Engineer: The target is small ribosomal subunit protein uS10, with this sequence: MAGQKIRIRLKSYDHEVIDQSAKKIVETVTNAGATVVGPVPLPTEKNVFCVIRSPHKYKDSREHFEMRTHKRLIDIVDPTPKAVDSLMHIDLPADVNIEIKL

The starting design is a 91-residue minibinder: GDDDEEDLSEEELEERRARFQLDLAILGLLIMMLRKKMRRKGADREELREIRETIEKLMRRMDRRFPHIGSKKLDRKRREAERLFREMDAQ

A model of the two together, with the target as the first chain:
Amino acid sequence: MAGQKIRIRLKSYDHEVIDQSAKKIVETVTNAGATVVGPVPLPTEKNVFCVIRSPHKYKDSREHFEMRTHKRLIDIVDPTPKAVDSLMHIDLPADVNIEIKL
Amino acid sequence: GDDDEEDLSEEELEERRARFQLDLAILGLLIMMLRKKMRRKGADREELREIRETIEKLMRRMDRRFPHIGSKKLDRKRREAERLFREMDAQ
């Protein structure tokens, strides 16, 4: 048990959804008796798309569309089997991508 | 006994049991994540492969750490993982 850490990384385009999901994870794991570090916001990733309308044969204005990927890091320190089982029962929205690293 | 668990302290036995239960729980979580992501439309094959590799590494670690533990729960989880791997290979 000593020295084990579970690192959870969340990604979402929706900052409200990711904060709600991070809160749910932290509460669930804390209620199961594990120690949590975070949620820590990681740098937001921006992807900018330049879209050109296809006007016939003259210069056109460009429009920029921005997509932001919000990221949160949560570390579970010295997790217990109960805490991990609690994570299994969390139902996160499809809008949130979760990665778990050991 | 004749193996490495002879006369372990109460703390050592509890720690060994806790480590096994933790690895077992983590294995269950990873299997559930793999199954769930495989059901999504447009599943990312690289993501699925990375989860599979993590499961395989964890199972090998458990075999090394706990070579003589018989566990029905572990056997069930191994069978489920192998089933999912076969489904991935059949694509």
């Amino acid at each position: 048990m000593a020295g084990q850490k579970i690192r959870i990384r969340l990604k979402s385009y929706d900052h409200e959804v990711i904060d709600q999901s991070a809160k749910k994870i932290v509460e669930t794991v804390t209620n199961a008796g594990a120690t949590v570090v975070g949620p820590v916001p990681l740098p937001t990733e921006k992807n900018v798309f330049c879209v050109i309308r296809s006007p016939h044969k003259y210069k056109d204005s460009r429009e920029h569309f921005e997509m932001r990927t919000h990221k949160r890091l949560i570390d579970i320190v010295d997790p217990t089997p109960k805490a991990v089982d609690s994570l299994m029962h969390i139902d996160l929205p499809a809008d949130v991508n979760i990665e778990i690293k050991l | 006994g004749d193996d490495d668990e002879e006369d372990l302290s109460e703390e050592e036995l509890e720690e060994r049991r806790a480590r096994f239960q933790l690895d077992l729980a983590i294995l269950g979580l990873l299997i559930m994540m793999l199954r769930k992501k495989m059901r999504r439309k447009g599943a990312d094959r690289e993501e699925l492969r990375e989860i599979r590799e993590t499961i395989e590494k964890l199972m090998r670690r458990m075999d090394r750490r706990f070579p003589h533990i018989g566990s029905k729960k572990l056997d069930r989880k191994r069978r489920e993982a192998e089933r999912l791997f076969r489904e991935m290979d059949a694509q």

How does it sit?

Analyst: All structures and outcomes here are computed predictions, untested by experiment. The binder lays its first helix across a largely nonpolar surface. Its A18 meets target M1, L22 rests on Q4, P79 and T80, and A25 on P81 and V84. Binder I26 contacts I6, V84 and L102, while L29 lies against V84, L87, M88 and I100. Further along, binder M32 meets M88 and M33 meets I100.

Engineer: The first variant has G28->A and M33->F. G28 only grazes target M88, and M33 rests on I100. Do these mutations affect binding?

Analyst: They seem to: predicted binding improves, and this becomes the working design. A28 settles against M88, and F33 covers both I98 and I100 on the target's strand. Alanine favors a helix more than glycine does, and the ring offers a broader nonpolar surface, so either could be responsible.

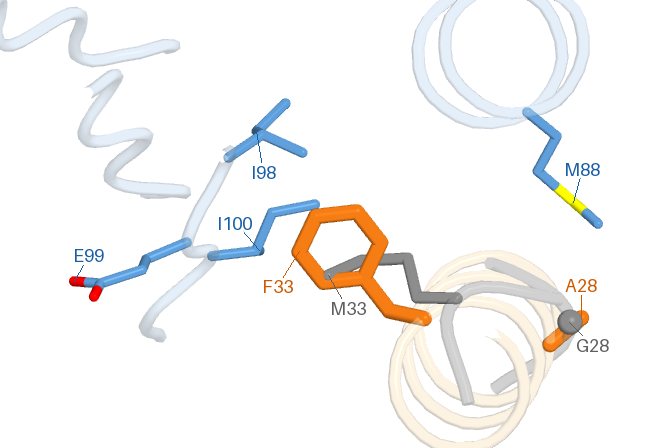
G28->A and M33->F by target M88, I98 and I100, with old side chains gray, new ones orange and target residues blue. Each close-up shows one of several predicted models, with close polar atoms joined by dashes; the discussion ignores those that don't recur across predictions.

Engineer: Take I26->N with F33->L. I26 touches target I6, V84 and L102, and F33 touches I98 and I100. Suppose I claim this binds better. Do you agree?

Analyst: I disagree; it is predicted to bind far worse, with no reliable placement on the target. Asparagine probably puts a polar amide among greasy side chains, while leucine gives up some of the ring's surface. Their effects can't be separated.

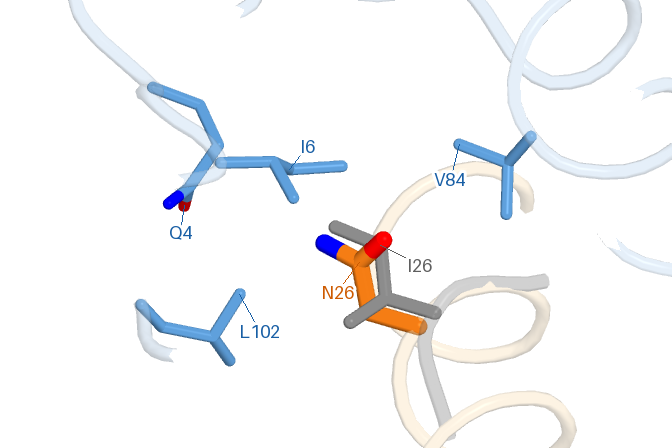
I26->N overlaid on the earlier pose, near target I6, V84 and L102.

Engineer: How do A18->L and L30->H alter the interaction? A18 lies against target M1, and L30 against I100.

Analyst: The modelled interaction is greatly diminished, and the binder finds no convincing position. Histidine may be too polar a neighbor for I100, or the larger leucine may crowd M1.

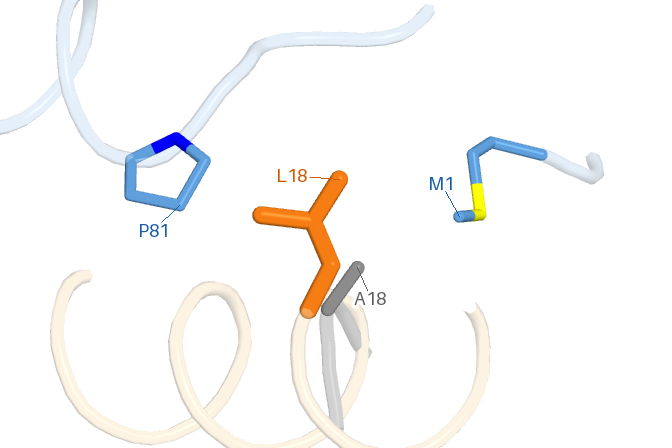
A18->L superimposed on the earlier pose, with target M1 and P81.

Engineer: Binder D23 has no lasting contact with the target. Does binding rise after D23->N?

Analyst: No, predicted binding falls. N23 makes no lasting contact either, so the contacts don't explain it. Losing the negative charge might matter within the binder or at longer range.

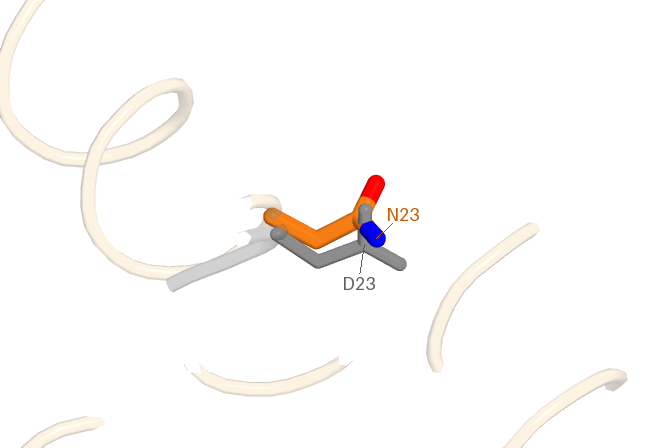
D23->N, with no target residue close enough to be drawn.

Engineer: Next are I26->W and A28->E. I26 sits among target I6, V84 and L102, and A28 touches M88. Gain, loss or neutral?

Analyst: A large predicted loss, with no dependable pose. Tryptophan may be too bulky for the space isoleucine fills, and glutamate brings a charge beside nonpolar M88. Both replacements of I26 accompany a steep drop, suggesting a demanding position, though each has a partner mutation.

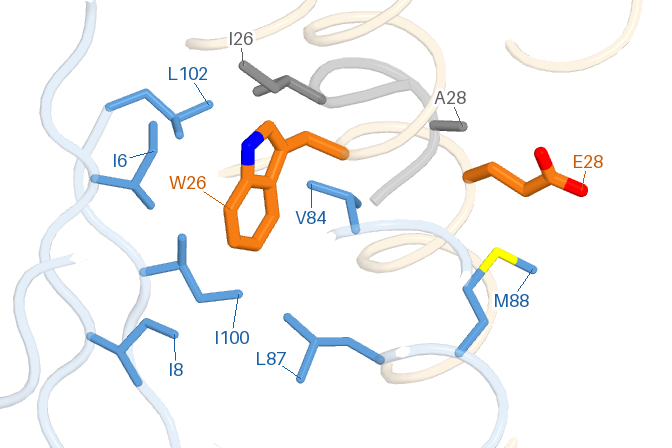
I26->W and A28->E amid target I6, V84, L87, M88 and L102.

Engineer: Tell me whether L30->D with R40->E affects binding. L30 contacts target I100, while R40, in a binder loop, has no regular partner.

Analyst: It seems to: computed binding weakens sharply, and the placement becomes uncertain. Burying aspartate against I100 would be costly, which fits the earlier result with histidine there. The charge reversal at 40 could also contribute.

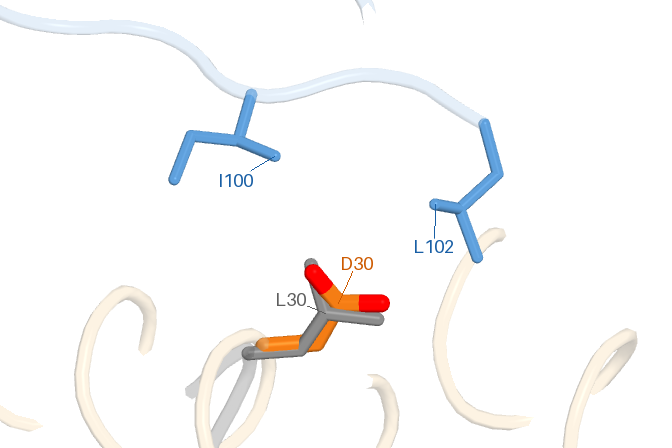
L30->D laid onto the earlier pose, beside target I100 and L102.

Engineer: L29 touches target V84, L87, M88 and I100. Would you agree that L29->A makes a better binder?

Analyst: No, it is expected to bind far worse, and no clear pose emerges. This mutation comes alone, so the loss belongs to position 29. Leucine spans the target's helix and strand, and a methyl group probably leaves that space unfilled.

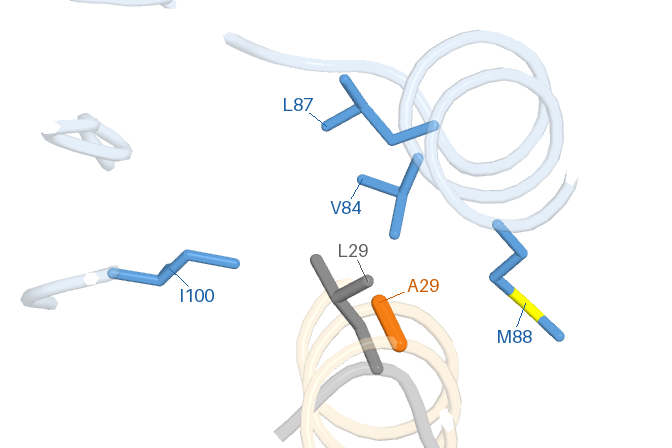
L29->A with target V84, L87, M88 and I100.

Engineer: What do R19->I and E47->F do to the interaction? R19 has no consistent contact, and E47, on the binder's second helix, sits near the like charge of target E99.

Analyst: The predicted interaction is much diminished, with no trustworthy arrangement of the chains. Removing a repulsion might sound helpful, but both mutations trade charged groups for greasy ones, which could disturb the binder itself. The contacts don't settle the cause.

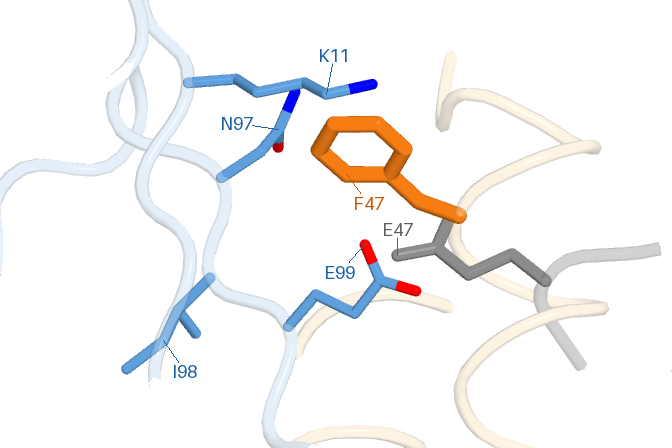
E47->F near target K11, N97, I98 and E99.

Engineer: In the working design, L22 rests on target Q4, P79, T80 and P81, and E50 forms a salt bridge with K101. Does binding rise after L22->V and E50->T?

Analyst: No, it falls in the prediction. V22 keeps P79, T80 and P81 but loses Q4, and T50 no longer holds on to the target. Binder D23 gains a hydrogen bond to Q4, which apparently can't offset the reduced packing, the lost bridge, or both.

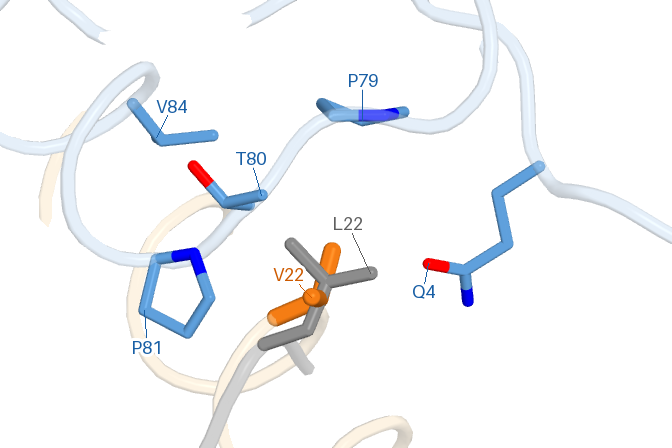
L22->V beside target Q4, P79, T80 and P81.

Engineer: How would you label E15->Y with E47->Y? E15 has no stable contact, and E47 is close to target E99.

Analyst: Neutral, as predicted, so the working design stays. Y15 remains unengaged, while Y47 lies against N97 and I98 and hydrogen bonds to the I98 backbone. The pose shifts: binder R19 reaches Q4, and K37 trades its backbone bond at I98 for bonds at A94 and V96. Meanwhile L22 loses Q4 and F33 loses I100. The gains and losses may cancel, and an aromatic ring at 47 is evidently not ruinous in itself.

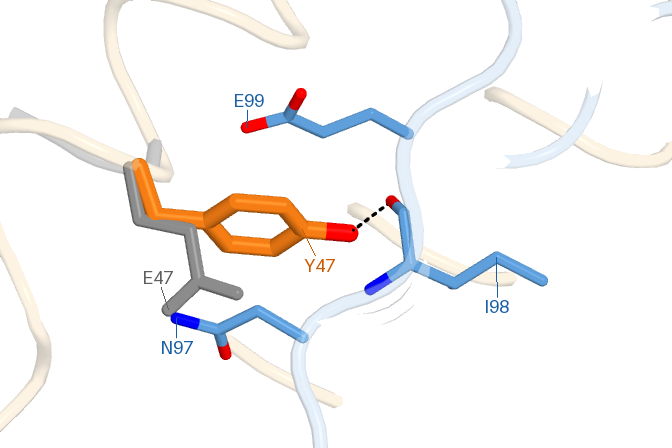
E47->Y by target N97, I98 and E99, with the old binder laid onto the new pose.

Engineer: Do L22->F and L29->Q affect binding? L22 covers target Q4 and P79 through P81, and L29 contacts V84, L87, M88 and I100.

Analyst: They appear to: modelled binding weakens greatly, leaving no well-defined pose. Glutamine, like alanine, probably can't supply leucine's nonpolar bulk at 29. The ring at 22 may also fit badly, though this pair can't establish that.

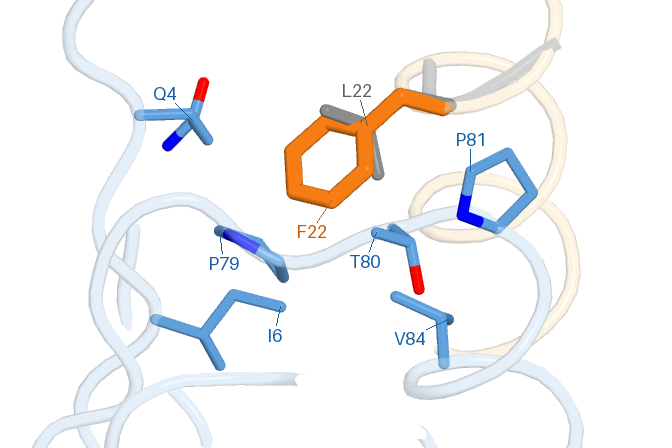
L22->F overlaid on the earlier pose, near target Q4, P79, T80 and P81.

Engineer: I51, on the binder's second helix, makes no sustained contact. My claim is that I51->Y binds better. Agree or disagree?

Analyst: Agree, it is predicted to bind better, and it becomes the working design. Y51 hydrogen bonds to the backbone of target I98. The longer side chain likely carries its hydroxyl to an exposed strand edge that isoleucine can neither reach nor bond with.

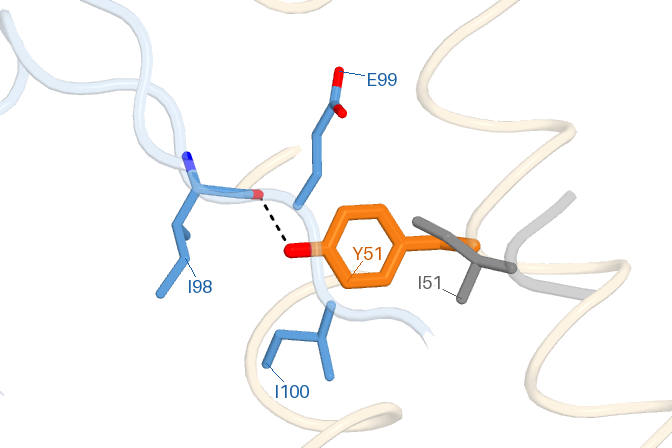
I51->Y alongside target I98, E99 and I100.

Engineer: How does L22->H change the interaction? The leucine still lies on target Q4, P79, T80 and P81.

Analyst: The computed interaction is severely diminished, and the binder has no settled position. A flat, fairly polar ring is probably a poor substitute for leucine against this proline-rich patch.

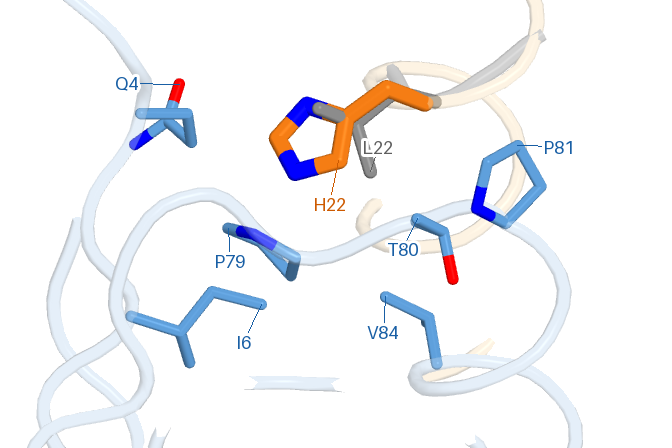
L22->H superimposed on the earlier pose, with target Q4, P79, T80 and P81.

Engineer: R19 now touches target M1, while K73, on the binder's third helix, has no regular contact. Does binding rise after R19->Q and K73->R?

Analyst: Yes, predicted binding rises, and both mutations enter the working design. Neither new residue holds a consistent contact, but binder I26 now also meets Q4. A small adjustment near the target's N-terminus might help, though the contacts offer little explanation and neither mutation can take the credit.

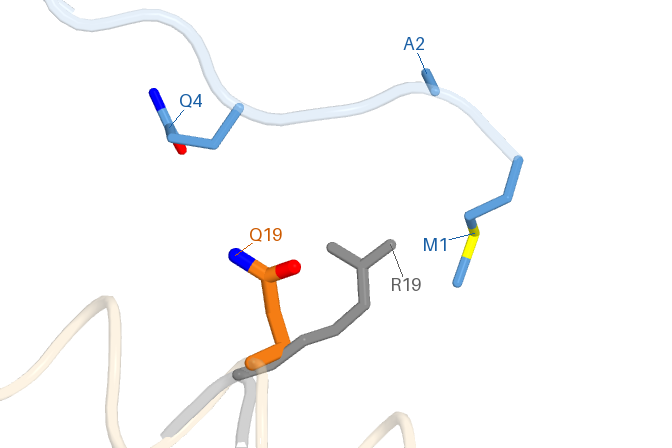
R19->Q near target M1, A2 and Q4.

Engineer: Consider L22->F alone, where leucine currently contacts target Q4, P79 and T80. Gain, loss or neutral?

Analyst: A large loss in the prediction, without a credible pose. So the ring can do the damage with L29 intact. Since phenylalanine is nonpolar, this result and the histidine one suggest that shape matters at 22, and hydrophobicity isn't enough.

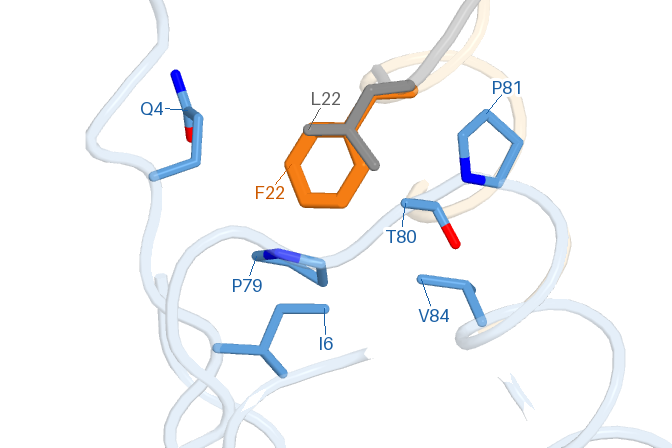
L22->F beside target Q4, P79, T80 and P81.

Engineer: Binder E15 just brushes target M1. Does E15->D affect binding?

Analyst: It seems to: predicted binding weakens. D15 still brushes M1, but binder I26 loses its contact with Q4. Aspartate is less favorable in a helix than glutamate and may subtly unsettle this stretch.

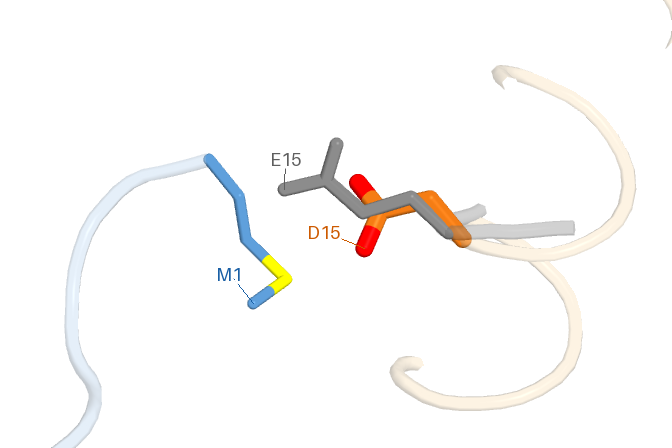
E15->D next to target M1.

Engineer: A25 rests on target P81 and V84, and K57 has no lasting contact. Say I claim A25->R with K57->D binds better. Do you agree?

Analyst: I agree; it is modelled as binding better and becomes the working design. R25 keeps both contacts and adds a salt bridge with target D85, although binder L22 loses T80. Arginine can lay its hydrocarbon stem on nonpolar residues while its charged tip reaches an acid. That is a plausible cause, but D57, which stays unengaged, could contribute indirectly.

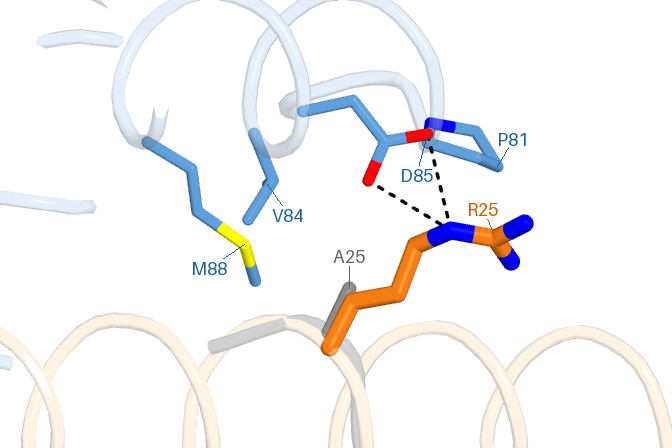
A25->R with target P81, V84, D85 and M88.

Engineer: How do D23->N and K37->Q alter the interaction? D23 now grazes target Q4, and K37 hydrogen bonds to the I98 backbone.

Analyst: They leave the predicted interaction essentially unaltered, and neither is kept. N23 touches M1 and Q37 bonds to N97, while binder R61 loses its hydrogen bond to Q4. This looks like an even exchange. D23->N alone was unfavorable earlier, so either its partner or the changed background may make up the difference.

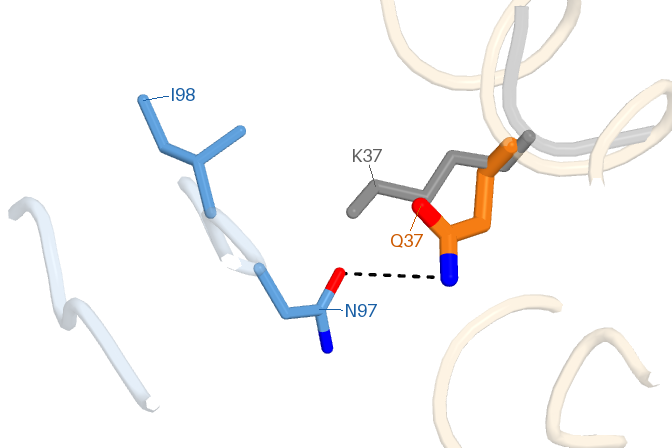
K37->Q near target N97 and I98.

Engineer: In the binder's loop, R40 now hydrogen bonds to the backbone of target A94, and A43 has no regular contact. Does binding rise after R40->K and A43->T?

Analyst: No, predicted binding stays flat, and the working design stands. K40 only skims A94, and T43 remains unengaged. The lost hydrogen bond probably contributes little at this edge of the interface.

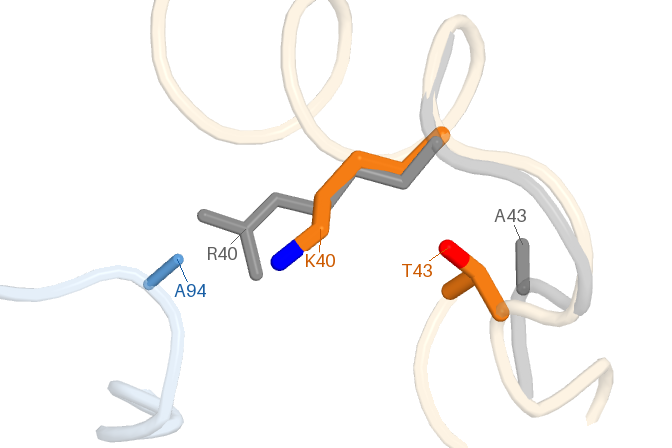
R40->K and A43->T near target A94.

Engineer: Which design is best overall?

Analyst: The one carrying R19->Q, A25->R, G28->A, M33->F, I51->Y, K57->D and K73->R. It is predicted to bind far better than the start, with a confidently modelled interface. Its sequence is: GDDDEEDLSEEELEERRAQFQLDLRILALLIMFLRKKMRRKGADREELREYRETIEDLMRRMDRRFPHIGSKRLDRKRREAERLFREMDAQ

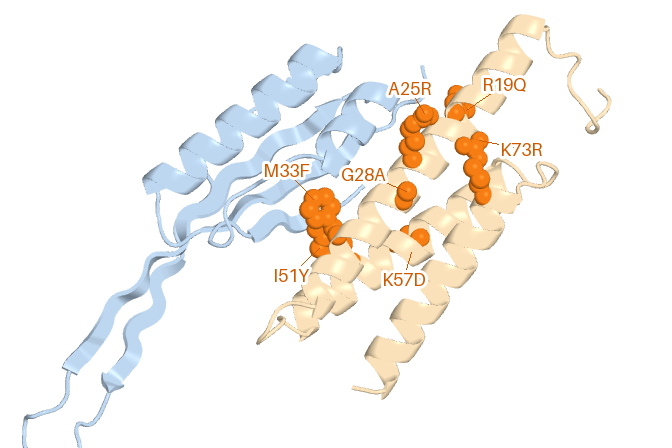
The whole final complex, with the target pale blue, the binder pale orange and side chains that differ from the start as orange spheres.

Engineer: What does this target want from a binder?

Analyst: The predictions favor a closely fitted nonpolar face on the first helix. That means leucine at 22 against target P79 and P81, and leucine at 29 against V84, L87, M88 and I100; single mutations support both. Paired mutations suggest keeping isoleucine at 26 among I6, V84 and L102, leucine at 30 by I100, alanine at 28, and phenylalanine at 33 over I98 and I100.

Around that core, they favor polar groups long enough to reach a partner. Tyrosine at 51 has the clearest support, and in the final model it bonds to the backbone of target I98 and I100. Arginine at 25 pairs with D85, and glutamate at 50 with K101. The tested changes at 37 and 40 make little net predicted difference when they stay polar without reversing charge.

They disfavor rings at 22, shrinking 29, and probably bulk at 26 or polar groups at 26, 29 and 30. Residues with little contact also need care, as E15->D and D23->N show, and extra contacts may bring no predicted benefit if existing ones are lost in exchange.